Researcher: The target is the hydrogenase maturation factor HypA from Desulfovibrio: MHELALAQGMLDIATEELSRHNCKRLTLLRVNVGAMSGVVPECLDFAFSSLVQGTVHEGARLEIVKIPLKLKCICGEEFEADNGPFDLPACPKCGEVIGHRVLAGKEMQVDWIEGE

The starting antibody Fv is: VH: DVQLQESGPSLVKPSQTLSLTCSVTGDSVSSGYWSWIRKFPGNRLEYMGYVYLEYLSFYNPSLKSRISITRDTSKNQYYLDLNSVTTEDTATYYCANKNLEYWGQGTLVTVSA VL: DIVLTQSPATLSVTPGNSVSLSCRASQSVSNYLHWYQQKSHESPRLLIKYASTLASGIPSRFSGSGSGTDFTLSINSVETEDFGMYFCQQDYHLLQTFGGGTKLEIK

The two are predicted to dock like this:
Amino acid sequence: MHELALAQGMLDIATEELSRHNCKRLTLLRVNVGAMSGVVPECLDFAFSSLVQGTVHEGARLEIVKIPLKLKCICGEEFEADNGPFDLPACPKCGEVIGHRVLAGKEMQVDWIEGE
Amino acid sequence: DVQLQESGPSLVKPSQTLSLTCSVTGDSVSSGYWSWIRKFPGNRLEYMGYVYLEYLSFYNPSLKSRISITRDTSKNQYYLDLNSVTTEDTATYYCANKNLEYWGQGTLVTVSA
Amino acid sequence: DIVLTQSPATLSVTPGNSVSLSCRASQSVSNYLHWYQQKSHESPRLLIKYASTLASGIPSRFSGSGSGTDFTLSINSVETEDFGMYFCQQDYHLLQTFGGGTKLEIK
Repeated sequence: MHELALAQGMLDIATEELSRHNCKRLTLLRVNVGAMSGVVPECLDFAFSSLVQGTVHEGARLEIVKIPLKLKCICGEEFEADNGPFDLPACPKCGEVIGHRVLAGKEMQVDWIEGE
Repeated sequence: DVQLQESGPSLVKPSQTLSLTCSVTGDSVSSGYWSWIRKFPGNRLEYMGYVYLEYLSFYNPSLKSRISITRDTSKNQYYLDLNSVTTEDTATYYCANKNLEYWGQGTLVTVSA
Repeated sequence: DIVLTQSPATLSVTPGNSVSLSCRASQSVSNYLHWYQQKSHESPRLLIKYASTLASGIPSRFSGSGSGTDFTLSINSVETEDFGMYFCQQDYHLLQTFGGGTKLEIK
């Protein structure tokens, strides 16, 4: 996914909510970004800043909350992993490295919106 | 004429994952907002969350550690996954668009040992 | 969370009479308050959107009023097909919420 398109979608959600409150300017947008979302947080922050620059929303703060990868092994064990791009997380109970179900870590969620 | 239809198991054991499918006709899941709502015994309705575009979502804070809403544009479907269910998750589950103008018929899911 | 409180919990009425159902929000939702009907074994059906706008295909005997925190659904000359549950719903906040419902039943 292109971070600019994602940032635009986030701004779409925020501006729809602001219009319901007769708010004209976004001041804070908080999003949850999963470790396996495929999104580079620094790129997302830059894209968002670029989209709001020169608009009424200029200076709005994007707060990115990173969500760790959470897995369920076929053995039933649920575990968190700090999954780098090169690491295969092993189940801490049985040692299996493949076949895990992803329980969390793919998120791209709007969590909180503030405006004035 | 947008139509939505829920499908999935009617019985799920505690601690398992409840997984449901919503099949959409008359509109594309690739655009707009697509929601899940549930109705508990005793007629209490709870908004669970939505998916917007391919990657964006909002989840009810009471569920956000357990819920995932995803979509498959090639099948024109979107999905609910609710992890680690208990008997308190027994409810009728509905899919709907964000504005709640179009609802599926609902599917009763019972969580029981 | 915005709490929506509906009253009465149950309303018994003879067909042909008019009724009003109340929904009170714990804080202002402006006009972002919507009304639904749900009959036994059916999905909710949108009746009124934005406090007072009749949804497509809904008979004119239904009307809505109010803004802010106090809202009313009115049914002029109740018909036998109107019996069932009625819910209010707000989408003013990101987390949408529903009222507890009013059961409209035949007297």

Where does it sit?

Modeller: On a helical face including Leu6, Ile13, Glu16 and Arg20, and on the strand from Met108 to Ile113. Antibody residues carry VH or VL and are numbered sequentially along each chain; the others are HypA's. All structures and outcomes here are computed, not measured.

Researcher: With that design as the reference, what about glutamate in place of VL Asp91, in CDR-L3?

Modeller: Predicted affinity is essentially unchanged. The backbone hydrogen bond to Arg20 survives, while the salt bridge to it goes at no evident cost. VL Asp91 stays.

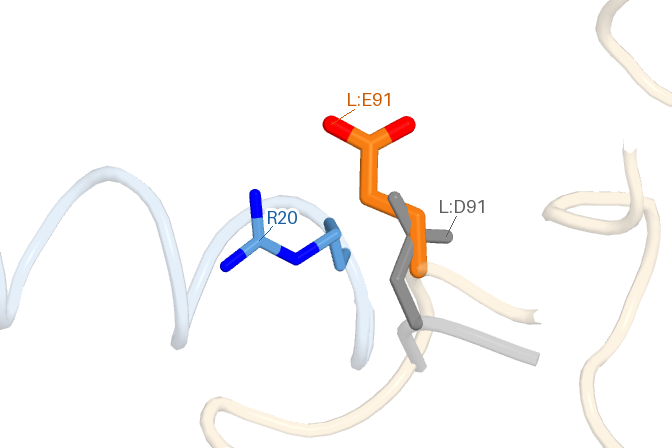
Glutamate in place of VL Asp91 beside Arg20, with the old side chain gray, the new one orange and target residues blue. The close-ups each come from a single predicted structure, whose polar contacts are dashed; only those that persist from model to model count as bonds in the text.

Researcher: And that edit together with phenylalanine in place of VH Leu56, in CDR-H2?

Modeller: The modelled interaction gets weaker, with no reliable pose. VH Leu56 nestles against Leu6, Gly9, Met10, Ile13 and Met108. Since the glutamate alone is neutral, the ring is probably too bulky there. Neither edit is kept.

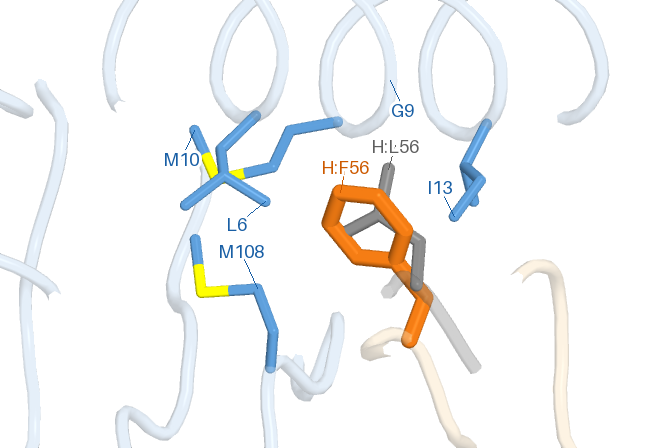
Phenylalanine in place of VH Leu56, with Leu6, Gly9, Met10, Ile13 and Met108.

Researcher: Valine in place of VH Tyr52, in the same loop?

Modeller: That is predicted to destabilize the complex, and the pose becomes uncertain. The tyrosine lies over Gly9, Asp12 and Ile13 and hydrogen-bonds to Asp12. Valine presumably lacks the reach and the hydroxyl, so tyrosine stays.

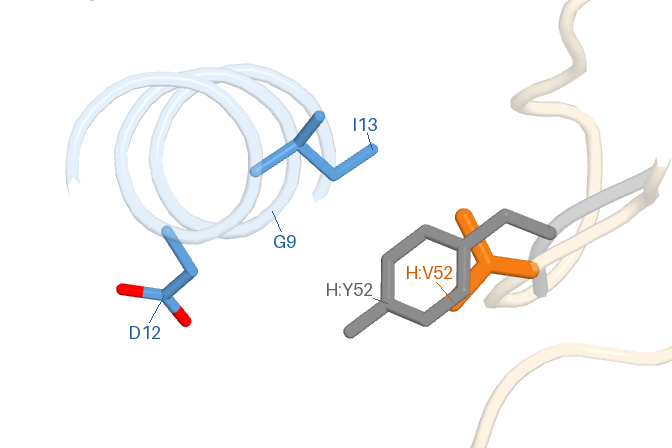
Valine in place of VH Tyr52, with Gly9, Asp12 and Ile13.

Researcher: Aspartate in place of VH Tyr55?

Modeller: Predicted affinity is higher, making this the reference. The tyrosine rests on Leu6, whereas aspartate only grazes Met108. VH Tyr50 now meets Ile13 and VH Leu56 reaches Val110, though VL Leu94 leaves Glu17. Removing the ring may let CDR-H2 settle better.

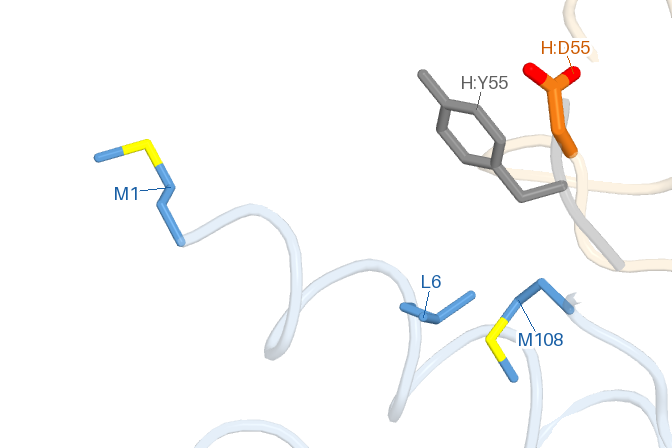
Aspartate in place of VH Tyr55, with Met1, Leu6 and Met108.

Researcher: Proline in place of VH Ser57?

Modeller: The modelled interaction gets much weaker, and no dependable pose emerges. The serine pairs backbone to backbone with Met108 and Val110, as in a beta sheet. Proline lacks the amide hydrogen for such pairing and may crowd the strand, so it is dropped.

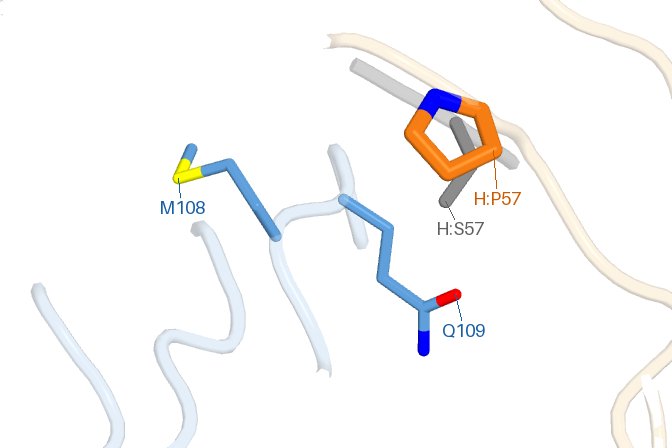
Proline in place of VH Ser57, with Met108 and Gln109.

Researcher: Valine in place of VH Leu56?

Modeller: Predicted affinity holds about level. Valine gives up Met108 and Val110 but keeps Leu6, Gly9, Met10 and Ile13, suggesting that nonpolar contact with the helix is enough. The reference keeps leucine.

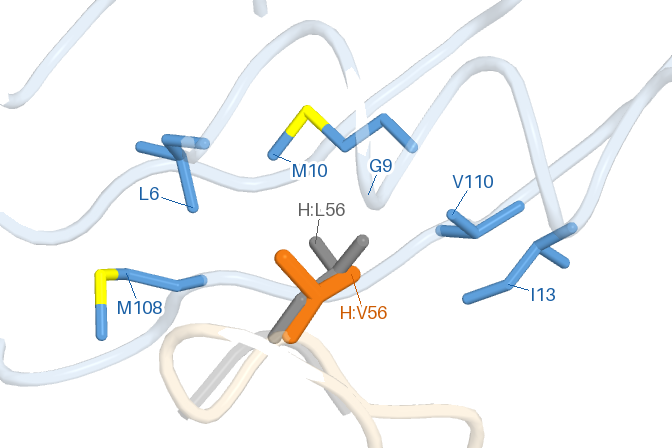
Valine in place of VH Leu56, with Leu6, Gly9, Met10, Ile13, Met108 and Val110.

Researcher: Methionine in place of VH Ser57?

Modeller: It is predicted to destabilize the complex severely, leaving no trustworthy pose. Methionine has the amide hydrogen proline lacks, so the side chain probably matters too: it may be too long, and it cannot repeat serine's extra hydrogen bond to the Met108 backbone. Serine stays.

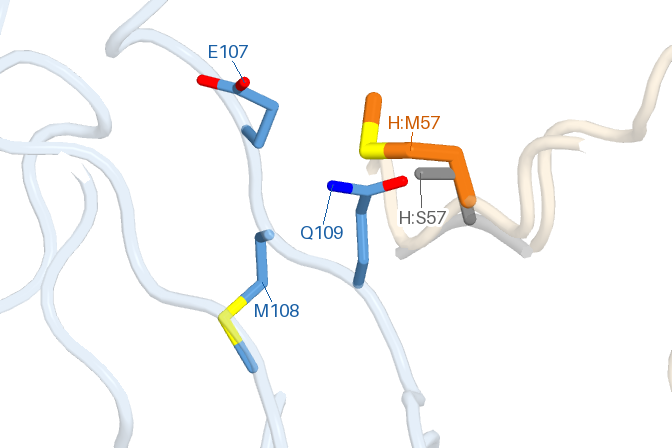
Methionine in place of VH Ser57, with Glu107, Met108 and Gln109.

Researcher: Phenylalanine in place of VH Tyr50, at the start of CDR-H2?

Modeller: The modelled interaction gets stronger, and the edit is carried forward. Either ring touches Ile13, but now VL Leu94 joins in. Shedding the hydroxyl plausibly lets a nonpolar cluster close around that isoleucine.

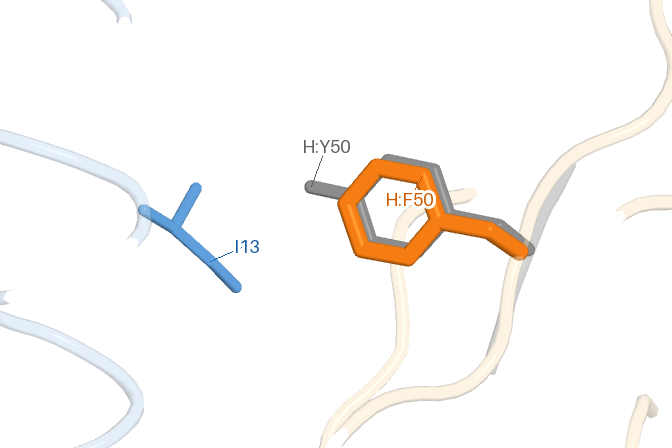
Phenylalanine in place of VH Tyr50, with Ile13.

Researcher: Glutamate in place of VL Tyr32, in CDR-L1?

Modeller: Predicted affinity is far lower, so the edit is discarded. The tyrosine lies against Arg20, and the variant has no convincing pose. An opposite charge apparently cannot replace a flat ring against this arginine.

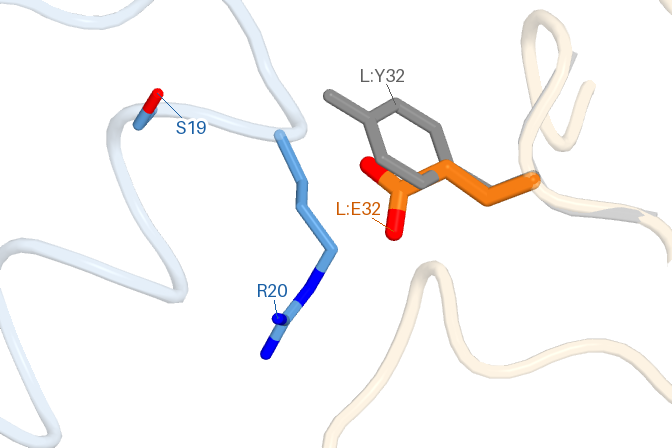
Glutamate in place of VL Tyr32, laid onto the reference pose, with Ser19 and Arg20.

Researcher: Leucine in place of VL Tyr32?

Modeller: The modelled interaction gets weaker, though less drastically. Leucine still touches Arg20, but VL Tyr92 stops packing against it, while VL Leu94 regains Glu17. The arginine seems to prefer aromatic neighbours, and tyrosine remains.

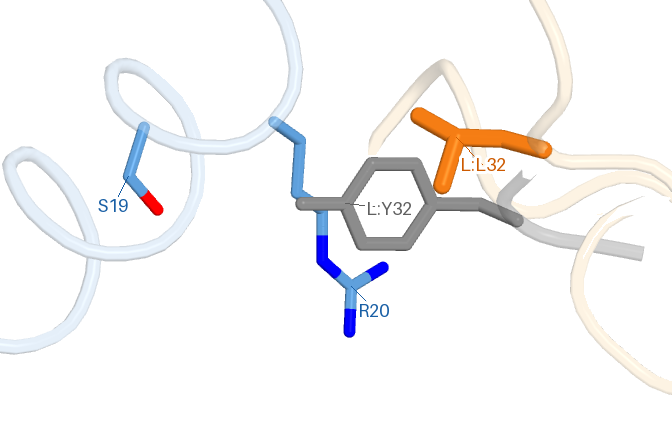
Leucine in place of VL Tyr32, with Ser19 and Arg20.

Researcher: Valine in place of VH Leu53, in CDR-H2?

Modeller: This is predicted to stabilize the complex and becomes the reference. Leucine skims Ala5, Leu6 and Gly9, valine only Gly9, and VH Leu56 loses Val110. The contacts don't explain the gain.

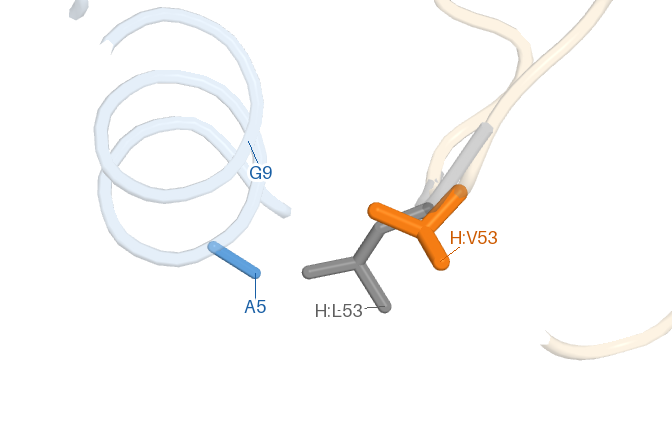
Valine in place of VH Leu53, with Ala5 and Gly9.

Researcher: Tyrosine back in place of VH Phe50?

Modeller: Predicted affinity is lower, so phenylalanine stays. The tyrosine scarcely reaches Ile13, and VL Leu94 shifts from Ile13 to Glu17. That supports the idea that the hydroxyl disturbs the nonpolar cluster.

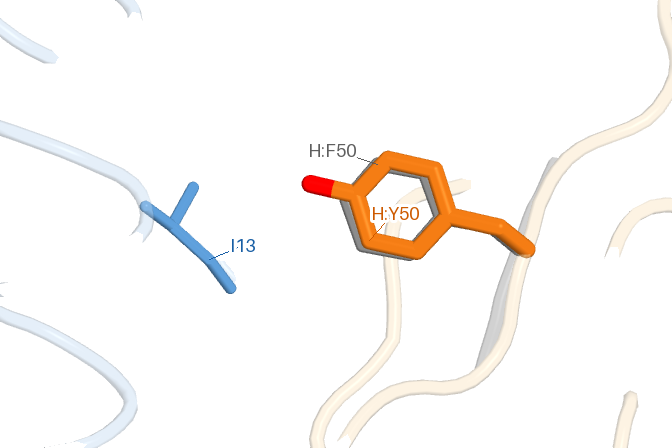
Tyrosine in place of VH Phe50, with Ile13.

Researcher: Serine in place of VH Tyr59 in CDR-H2, with methionine in place of VL Leu94 in CDR-L3?

Modeller: Together they are predicted to stabilize the complex, and both enter the reference. The serine only brushes Gln109, where tyrosine packs. Methionine keeps Ile113 and the backbone hydrogen bond to Glu17 but loses Ile13. VH Ser57 loses its extra bond to Met108, and VH Lys98 no longer sits close to the like-charged Arg20. Less repulsion might help, but neither edit can be credited alone.

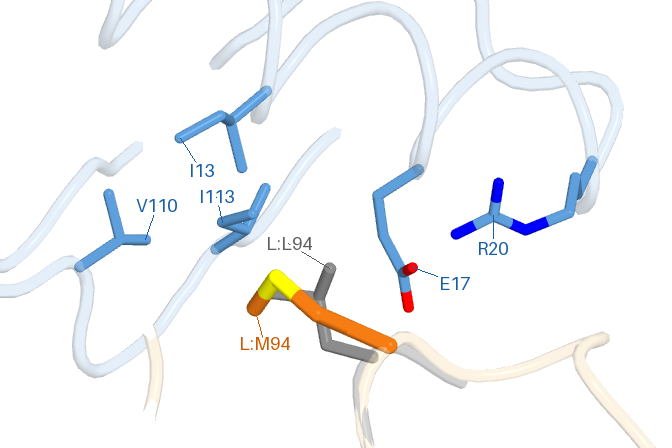
Methionine in place of VL Leu94, with Ile13, Glu17, Arg20, Val110 and Ile113.

Researcher: Arginine in place of VH Tyr33 in CDR-H1, asparagine in place of VH Asp55, and leucine in place of VL Met94?

Modeller: The modelled interaction gets stronger, and all three are kept. Arginine trades tyrosine's Ile13 contact and hydrogen bond to Glu16 for a salt bridge with Glu16. Asparagine, like aspartate, just grazes Met108, and leucine swaps Ile113 for Ile13. VH Glu54 gains His2 and VH Leu56 gains Gln109 and Val110, while hydrogen bonds from VH Asn83 to Arg101 and VL Tyr92 to Arg20 go. The salt bridge may contribute, but the effects cannot be separated.

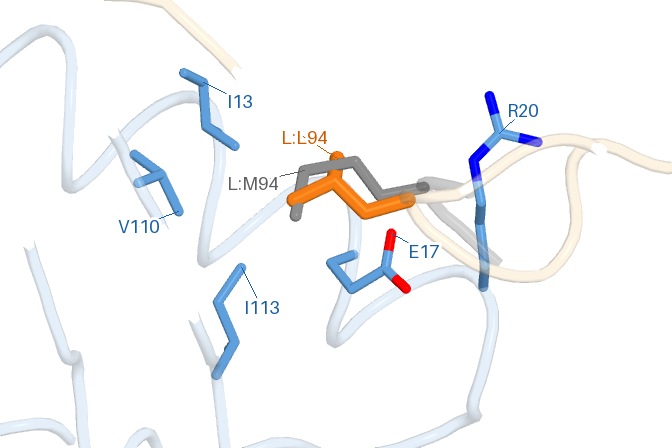
Leucine in place of VL Met94, with Ile13, Glu17, Arg20, Val110 and Ile113.

Researcher: Methionine in place of VH Val53, with lysine in place of VH Leu56?

Modeller: Predicted affinity is much lower, with no settled pose, and both are dropped. Lysine would bury a charge in the leucine's largely nonpolar pocket, though methionine could also crowd Ala5 and Gly9.

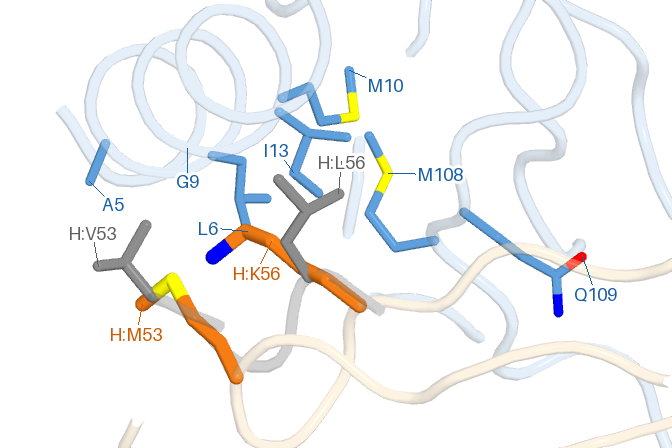
Lysine in place of VH Leu56 and methionine in place of VH Val53, with Ala5, Leu6, Gly9, Met10, Ile13, Met108 and Gln109.

Researcher: Aspartate in place of both VH Arg33 and VH Leu56, with glycine in place of VH Ser57?

Modeller: The set is predicted to destabilize the complex greatly and gives no credible pose, so the reference stands. One aspartate would face the like-charged Glu16, the other would enter the nonpolar pocket, and glycine may loosen the strand pairing. Any of these could be responsible.

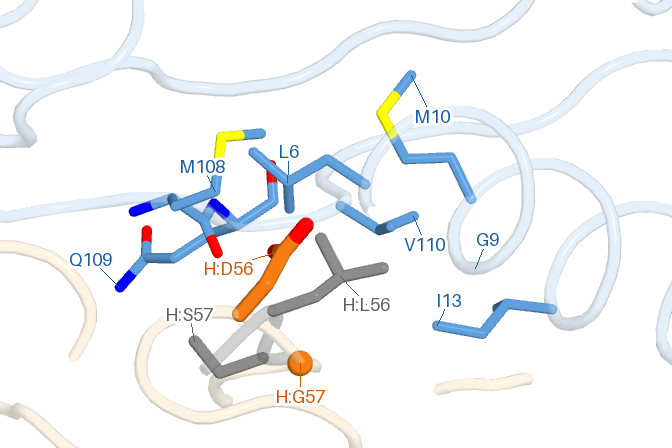
Aspartate in place of VH Leu56 and glycine in place of VH Ser57, laid onto the reference pose, with Leu6, Gly9, Met10, Ile13 and Met108 to Val110.

Researcher: Lysine in place of VH Arg33?

Modeller: The modelled interaction stays about the same. Lysine keeps the salt bridge to Glu16, so either positive side chain seems to serve. Arginine is retained.

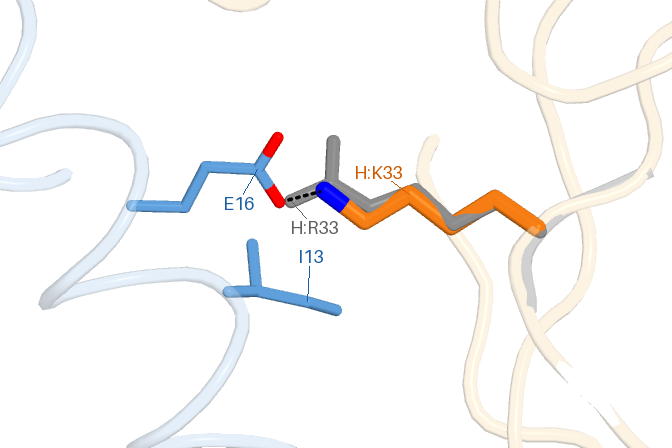
Lysine in place of VH Arg33, with Ile13 and Glu16.

Researcher: Which design is best overall?

Modeller: The one from round fourteen: VH: DVQLQESGPSLVKPSQTLSLTCSVTGDSVSSGRWSWIRKFPGNRLEYMGFVYVENLSFSNPSLKSRISITRDTSKNQYYLDLNSVTTEDTATYYCANKNLEYWGQGTLVTVSA VL: DIVLTQSPATLSVTPGNSVSLSCRASQSVSNYLHWYQQKSHESPRLLIKYASTLASGIPSRFSGSGSGTDFTLSINSVETEDFGMYFCQQDYHLLQTFGGGTKLEIK

It carries VH Arg33, Phe50, Val53, Asn55 and Ser59, with VL as it began. Its predicted affinity is far higher than at the start, and its interface is confidently modelled.

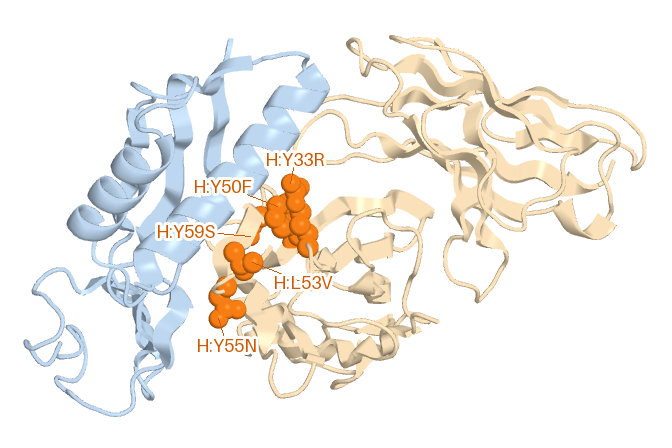
The final complex, with HypA pale blue, the Fv pale orange and side chains differing from the start as orange spheres.

Researcher: So what does HypA want from a binder?

Modeller: The predictions favor leucine or valine at VH 56 between helix and strand, tyrosine at VH 52 over Gly9 and Asp12, and serine at VH 57 pairing with Met108 and Val110. Ile13 suits nonpolar neighbours such as VH Phe50 and VL Leu94. Glu16 pairs with VH Lys98 and either arginine or lysine at VH 33, while Arg20 prefers the ring of VL Tyr32, with VL Asp91 and Tyr92 alongside. Smaller side chains than the originals do well at VH 53 and 55.

They argue against proline or methionine at VH 57, a hydroxyl on the VH 50 ring, and giving up the rings at VH 52 or VL 32. Bulk or charge at VH 56 also looks unfavorable, though that evidence comes only from combined edits.